# Side-chain swaps in a minibinder for a HEAT repeat-like domain

The target was the proteasome activator complex subunit 4-like HEAT repeat-like domain-containing protein of Adineta steineri, possibly a single domain of it. All structures and binding outcomes here were computational predictions rather than measurements.

Target sequence: MIESANLIYNRFINKDFVIQVIQMMILDEKNEFDKTQFTMFKCLFRDFGLAFVNNFLEQLCLLIREKNEEKLEGSHRLAAEIITGMIRGSKYWTLEMLNKLWNNVTSILTECFLNLNVETRQSWHKCLEHSIVSCFFF

Starting design: MKKKELYKKANELADELFDLFIDLANEIKKEKKKKKKDKKKKEKAIELAQKIIEKLRQLHILIYILRR

Structure prediction before any mutation:
Amino acid sequence: MIESANLIYNRFINKDFVIQVIQMMILDEKNEFDKTQFTMFKCLFRDFGLAFVNNFLEQLCLLIREKNEEKLEGSHRLAAEIITGMIRGSKYWTLEMLNKLWNNVTSILTECFLNLNVETRQSWHKCLEHSIVSCFFF
Amino acid sequence: MKKKELYKKANELADELFDLFIDLANEIKKEKKKKKKDKKKKEKAIELAQKIIEKLRQLHILIYILRR
Repeated sequence: MIESANLIYNRFINKDFVIQVIQMMILDEKNEFDKTQFTMFKCLFRDFGLAFVNNFLEQLCLLIREKNEEKLEGSHRLAAEIITGMIRGSKYWTLEMLNKLWNNVTSILTECFLNLNVETRQSWHKCLEHSIVSCFFF
Repeated sequence: MKKKELYKKANELADELFDLFIDLANEIKKEKKKKKKDKKKKEKAIELAQKIIEKLRQLHILIYILRR
């Protein structure tokens, strides 16, 4: 099973599930932005919609506000993977849902970009790069 | 608007997006090096961050249009 389509579990997808996913993925590998991880988020947001995105907002704020320098790169890497998944997974949403997505994430991205440093910069560059890659499949 | 023109606009926005990100990274590096309360430079970093986010949002919506 390469893709985890948990349609039978969608009624159990909640904030506790989000916390478990974050705990699993922040400790999974080296602190390197990973296509497999953001693709998992892409598929989840594509399938479960804006309500599932909203469950991540509190955890995203915690990730980007990490104060422990040893955890800083990993927390921002995961936040960047989640945001990339939101952008890539929402391509077929309605325009109204896209506007609501951006209303929810704009402040998070603003805070991230205003606090860029040498440890977080690469993760957010990768987020921008992979968020727009579909523009190059003309 | 024709699809060809929309793809051209998307490529232009992508180029602008990464140029702005480089400018922002350089601007933040200058602020840390000077280590001071340069209000003018903080305002420039805010402007750059806002431009990056707006262009990313525009690209996202443009991809939606192109898939129609």

The 68-residue binder laid two helices against a mostly helical, hydrophobic surface. The first helix faced the target's Phe113, Leu128 and Ile132. The second ran from the target's Leu114, past Trp102, to the loop around Lys91. Residues numbered up to 68 below are the binder's, and higher numbers are the target's.

Each candidate was compared with the baseline, the best design up to that point.

## Candidate 1

With phenylalanine in place of Leu17 and glutamine in place of Arg57, the design came out far behind in the prediction. It had no reliable pose to inspect. In the baseline, Leu17 touched the target's Leu128 and Ile132, while Arg57 lay against Trp102 and hydrogen-bonded to Asn99. Either swap could have been responsible.

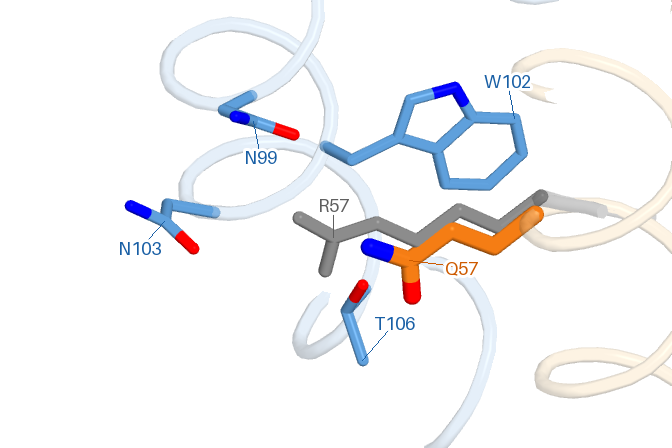
Glutamine (orange) in place of Arg57 (gray), with the target's Asn99, Trp102, Asn103 and Thr106 (blue). The close-ups each come from a single predicted structure, whose polar contacts are dashed; the text follows the consensus of the predictions, so the two can differ.

## Candidate 2

Leucine in place of Phe21 and phenylalanine in place of Arg57 made a much poorer predicted binder. The model could not place it with confidence. Phe21 had nestled among the target's Phe113, Leu116, Arg121, Trp124, His125 and Leu128. Leucine may have underfilled that pocket, although position 57 also lost its polar group.

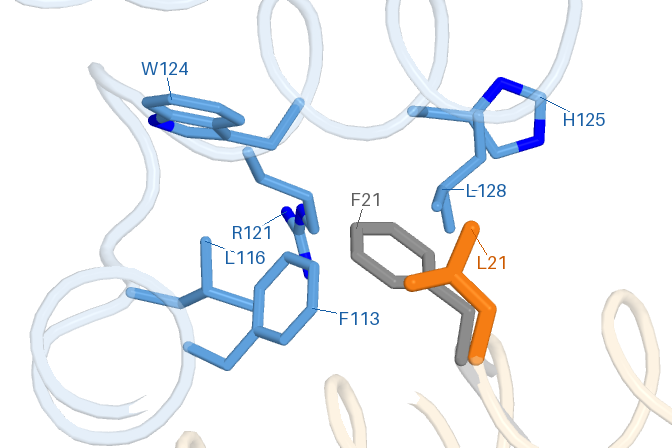
Leucine in place of Phe21, laid onto the earlier design's pose, with the target's Phe113, Trp124 and His125.

## Candidate 3

Given tyrosine in place of Ile53 and methionine in place of Leu56, the modelled interface deteriorated sharply. No dependable pose emerged. Both original side chains had touched the target's Trp102, with Ile53 also reaching Phe113 and Leu56 reaching Leu128. Crowding by tyrosine is a possible but unproven explanation.

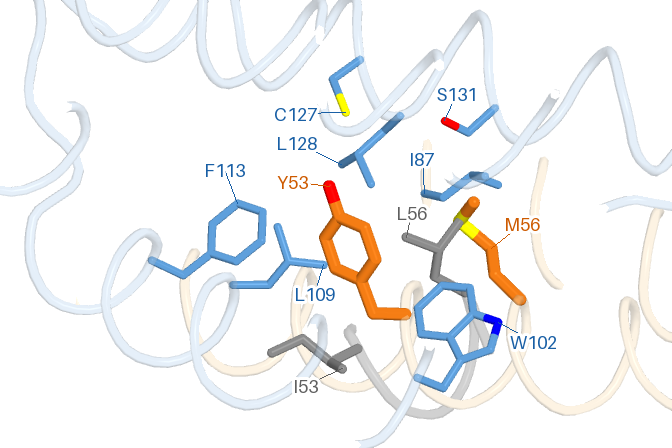
Tyrosine and methionine in place of Ile53 and Leu56, near the target's Trp102, Phe113 and Leu128.

## Candidate 4

Alanine in place of Glu27, with tyrosine in place of Arg67, came out ahead in the prediction. Position 27 had no lasting target contact either way. Arg67 had rested on the target's Lys91 and Tyr92, whereas tyrosine touched Lys91 and Ser134 and hydrogen-bonded to the backbone of Ser134 and Phe137. Those bonds may have helped, though alanine also favors helices. Both swaps entered the baseline.

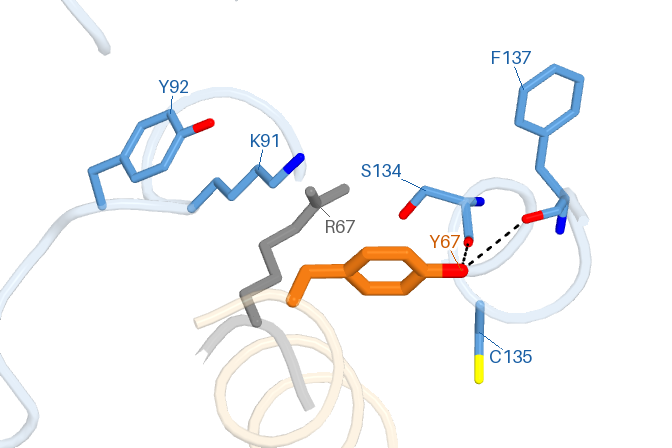
Tyrosine in place of Arg67, with the target's Lys91, Ser134 and Phe137.

## Candidate 5

This candidate carried valine in place of Ile46 and leucine in place of Arg57, and was a far poorer predicted binder. Its placement was uncertain. Valine shortened a side chain that had touched the target's Leu114, and leucine could not reproduce arginine's hydrogen bond to Asn99.

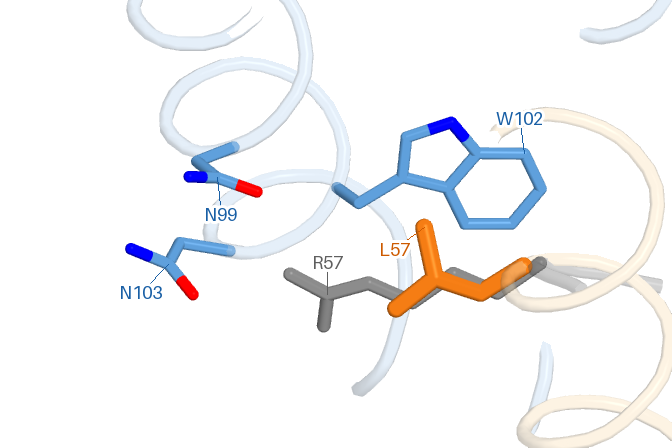
Leucine in place of Arg57, with the target's Asn99 and Trp102.

## Candidate 6

The modelled interface, with tyrosine in place of Arg57 and glutamine in place of Arg68, deteriorated. Tyrosine kept both the Asn99 hydrogen bond and the Trp102 packing, and Arg68 had only grazed the target. Elsewhere, the binder's His60 traded its backbone bond to Ile87 for one to Ser131, and Leu17 and Phe18 left Leu128, suggesting a shifted fit.

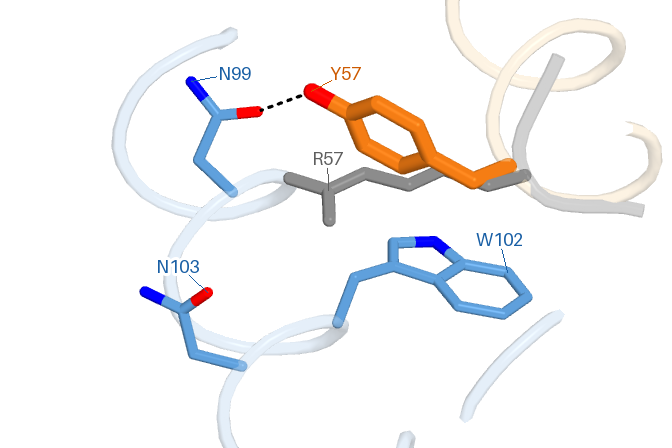
Tyrosine in place of Arg57, with the target's Asn99 and Trp102.

## Candidate 7

Valine in place of Ile53 and tryptophan in place of Tyr64 gave a better predicted binder. Valine kept isoleucine's contacts and added the target's Trp102 and Thr106. Tryptophan stayed on Leu95 and Leu98, gained packing with Lys91 and Thr94, and hydrogen-bonded to the backbone of Lys91 and Trp93. Its broad ring plausibly suited this loop, while the smaller valine may have eased the helix into place. Both were carried forward.

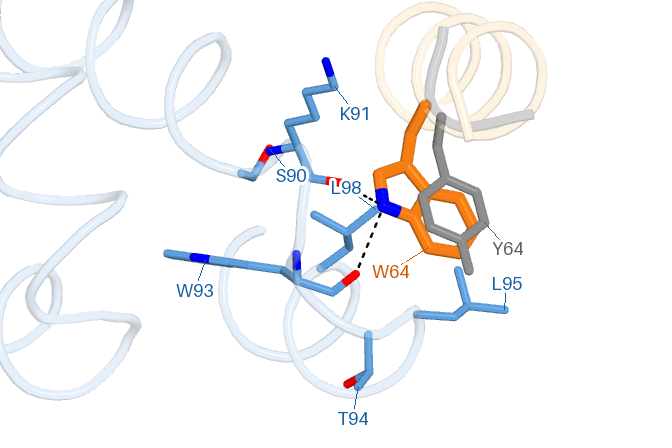
Tryptophan in place of Tyr64, with the target's Lys91, Trp93, Leu95 and Leu98.

## Candidate 8

Arginine in place of Leu17, paired with valine in place of Ile28, came out behind in the prediction. Arginine exchanged packing on the target's Leu128 for a bond to its backbone, and valine only brushed Leu116, where isoleucine had rested. Reduced hydrophobic contact at either site could explain the setback.

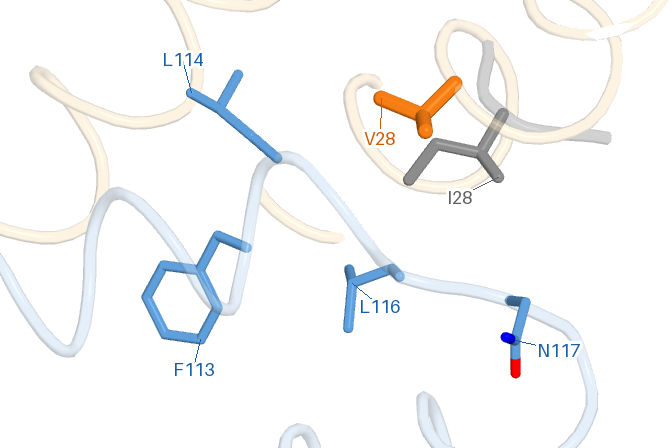
Valine in place of Ile28, with the target's Phe113, Leu114 and Leu116.

## Candidate 9

With isoleucine in place of both Leu17 and Leu59, predicted binding was about unchanged. The new side chains still met the target's Leu128 and Ile132, respectively, consistent with their similar size and hydrophobicity. The baseline stood.

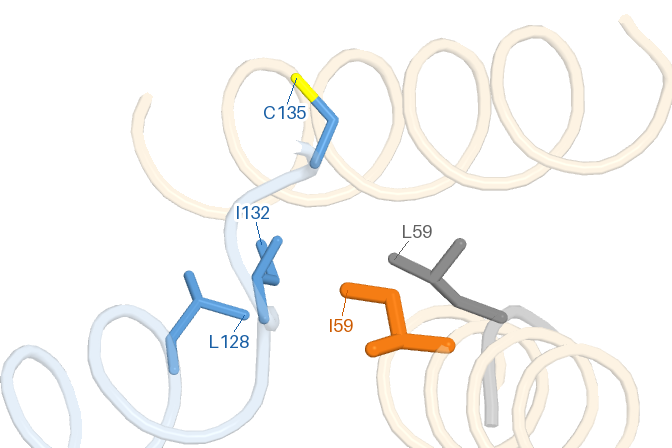
Isoleucine in place of Leu59, with the target's Leu128, Ile132 and Cys135.

## Candidate 10

Glycine in place of Asp15 and serine in place of Ala25 left the design level in the prediction. Position 15 stayed clear of the target, and position 25 only skimmed Arg121 before and after, so probably little was at stake. Neither swap was kept.

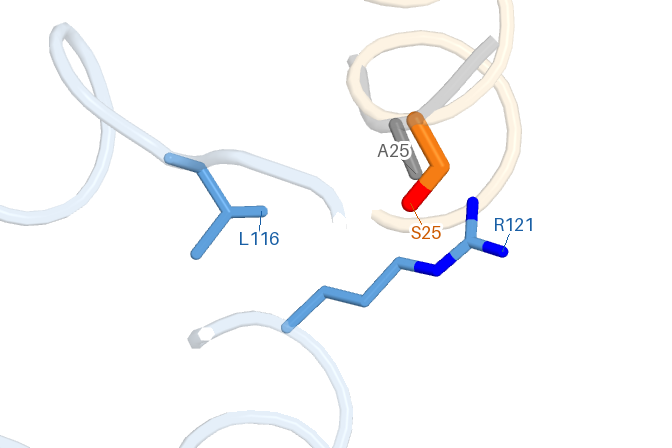
Serine in place of Ala25, with the target's Leu116 and Arg121.

## Candidate 11

Lysine in place of Tyr67 and glutamine in place of Arg68 made a comparable predicted binder. Lysine gave up the backbone bond to the target's Ser134, and position 68 remained peripheral. Tyrosine's bond therefore seemed dispensable here, a caution against crediting it for candidate 4. The baseline was retained.

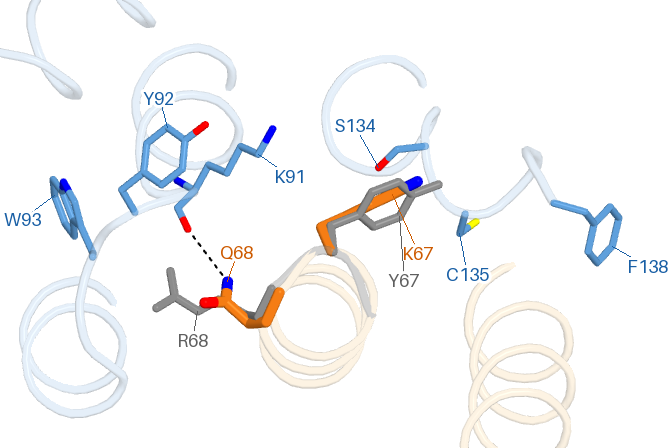
Lysine and glutamine in place of Tyr67 and Arg68, near the target's Lys91, Trp93 and Ser134.

## Candidate 12

Methionine in place of Leu17 and threonine in place of Arg57 put the design far behind in the prediction. Methionine kept the target's Leu128 and added Ile132. Threonine still touched Trp102 but lost the Asn99 bond, while the binder's Val53 and Trp64 shed some packing. The short threonine may have supported the second helix less well.

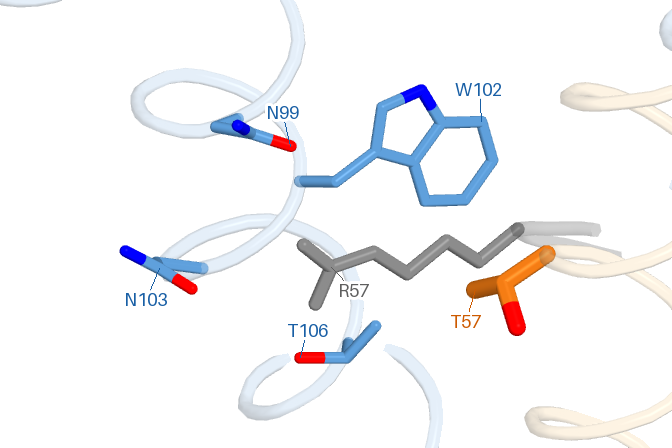
Threonine in place of Arg57, with the target's Asn99 and Trp102.

## Candidate 13

With tyrosine in place of Phe21 and threonine in place of Ile52, the modelled interface improved. Tyrosine preserved the ring's packing and added hydrogen bonds to the backbone of the target's Arg121 and His125, while threonine stayed on Phe113. A hydroxyl finding partners within the pocket is a plausible cause, though it was not tested alone. Arg57 lost its Asn99 bond, so that bond was apparently not essential. Both swaps joined the baseline.

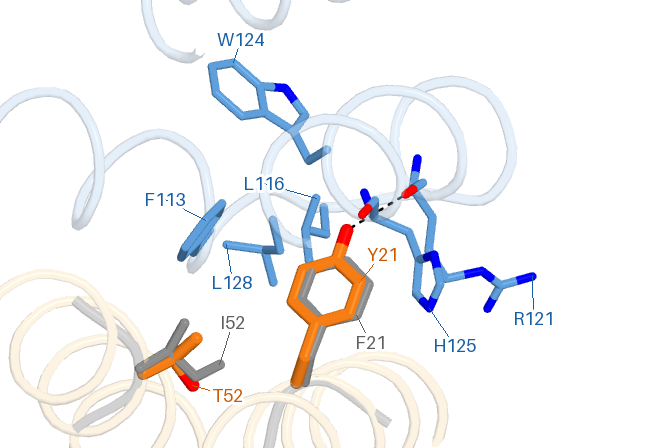
Tyrosine and threonine in place of Phe21 and Ile52, near the target's Phe113, Arg121 and His125.

## Candidate 14

Proline in place of Ala25 and asparagine in place of His60 produced a poorer predicted binder. Asparagine kept histidine's hydrogen bond to the target's Trp102 but lost those to Ser90 and the Ile87 backbone. Proline still touched Arg121, but it tends to distort helices, so either swap could have hurt.

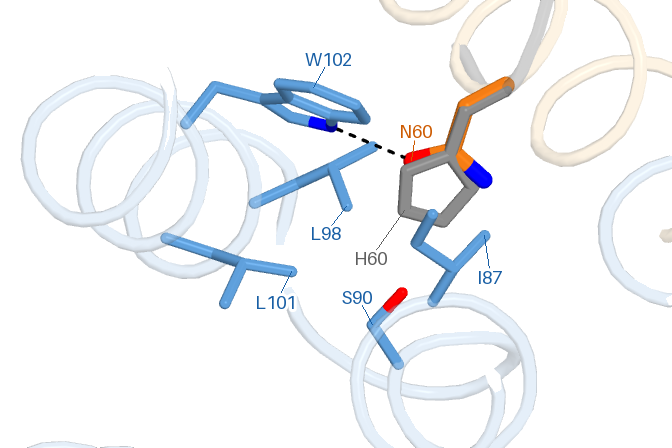
Asparagine in place of His60, with the target's Ile87, Ser90 and Trp102.

## Candidate 15

Phenylalanine in place of Leu56, with leucine in place of Arg68, came out about even in the prediction. The ring kept leucine's contacts and also reached the target's Leu109, Cys127 and Ser131, while position 68 lost its backbone bonds to Lys91 and Trp93. These effects may have cancelled, or both been small. Neither swap was adopted.

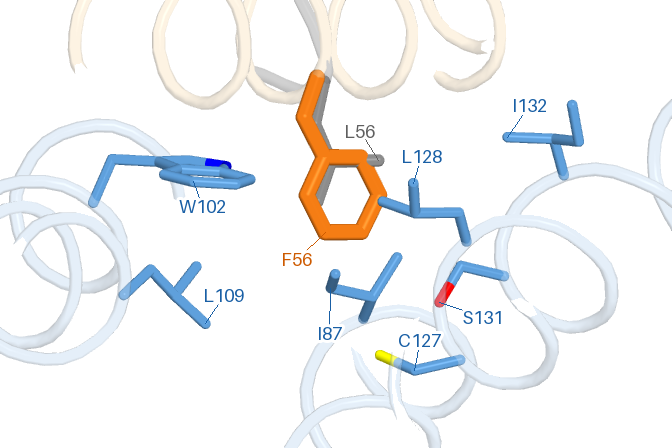
Phenylalanine in place of Leu56, with the target's Trp102, Leu109, Cys127 and Ser131.

## Candidate 16

Arginine in place of Leu17 and glutamate in place of Ile28 made the modelled interface deteriorate severely. No trustworthy pose was found. The original residues had covered the target's Leu114, Leu116 and Leu128, and burying charges against those leucines would probably be costly.

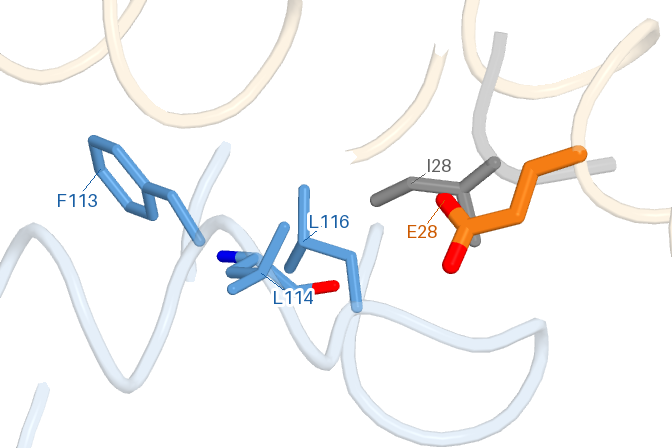
Glutamate in place of Ile28, laid onto the earlier design's pose, with the target's Phe113, Leu114 and Leu116.

## Candidate 17

Phenylalanine in place of Leu24 and lysine in place of Arg68 yielded a much poorer predicted binder. The ring added the target's Leu114 to its contacts, but the binder's Leu17, Tyr21 and Ile28 each lost packing, and its Lys29 came near the like-charged Arg121. Lys68 kept only the Trp93 backbone bond. Since position 68 had tolerated other swaps, the likelier cause was the bulky ring displacing the first helix.

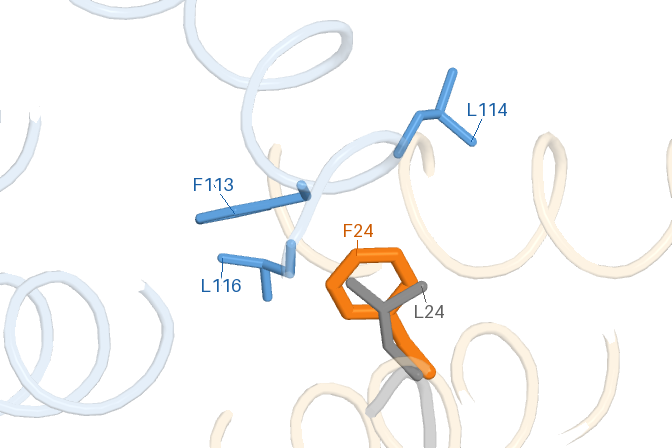
Phenylalanine in place of Leu24, with the target's Phe113, Leu114 and Leu116.

## The final design

Candidate 13 was the best overall, a far better predicted binder than the start, with a confidently modelled interface. It carried Tyr21, Ala27, Thr52, Val53, Trp64 and Tyr67.

Final sequence: MKKKELYKKANELADELFDLYIDLANAIKKEKKKKKKDKKKKEKAIELAQKTVEKLRQLHILIWILYR

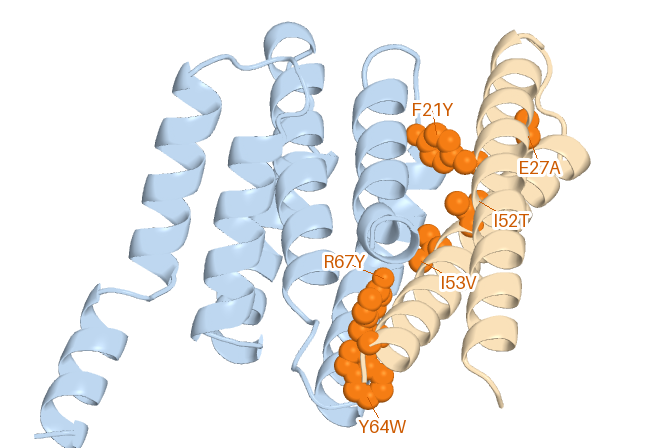
The whole final complex, with the target pale blue, the binder pale orange and side chains that differ from the start as orange spheres.

## What the target wants

Swaps came in pairs, so individual preferences remain inferences. On the binder's first helix, the predictions favored tyrosine at 21, filling the pocket by the target's Trp124 and bonding to nearby backbone. Around it they favored aliphatic residues: leucine or isoleucine at 17, leucine at 24 and isoleucine at 28.

On the second helix, they favored compact Thr52 and Val53 against the target's Phe113, leucine or phenylalanine at 56, His60 bonding near Ser90, and Trp64 against the Lys91 loop. Arginine at 57, beside Trp102, looked worth keeping, as every candidate replacing it fell behind. Positions 67 and 68 were more forgiving.

The predictions argued against charges at 17 and 28, large rings at 24 and 53, a smaller side chain at 21 or 60, and proline within the first helix.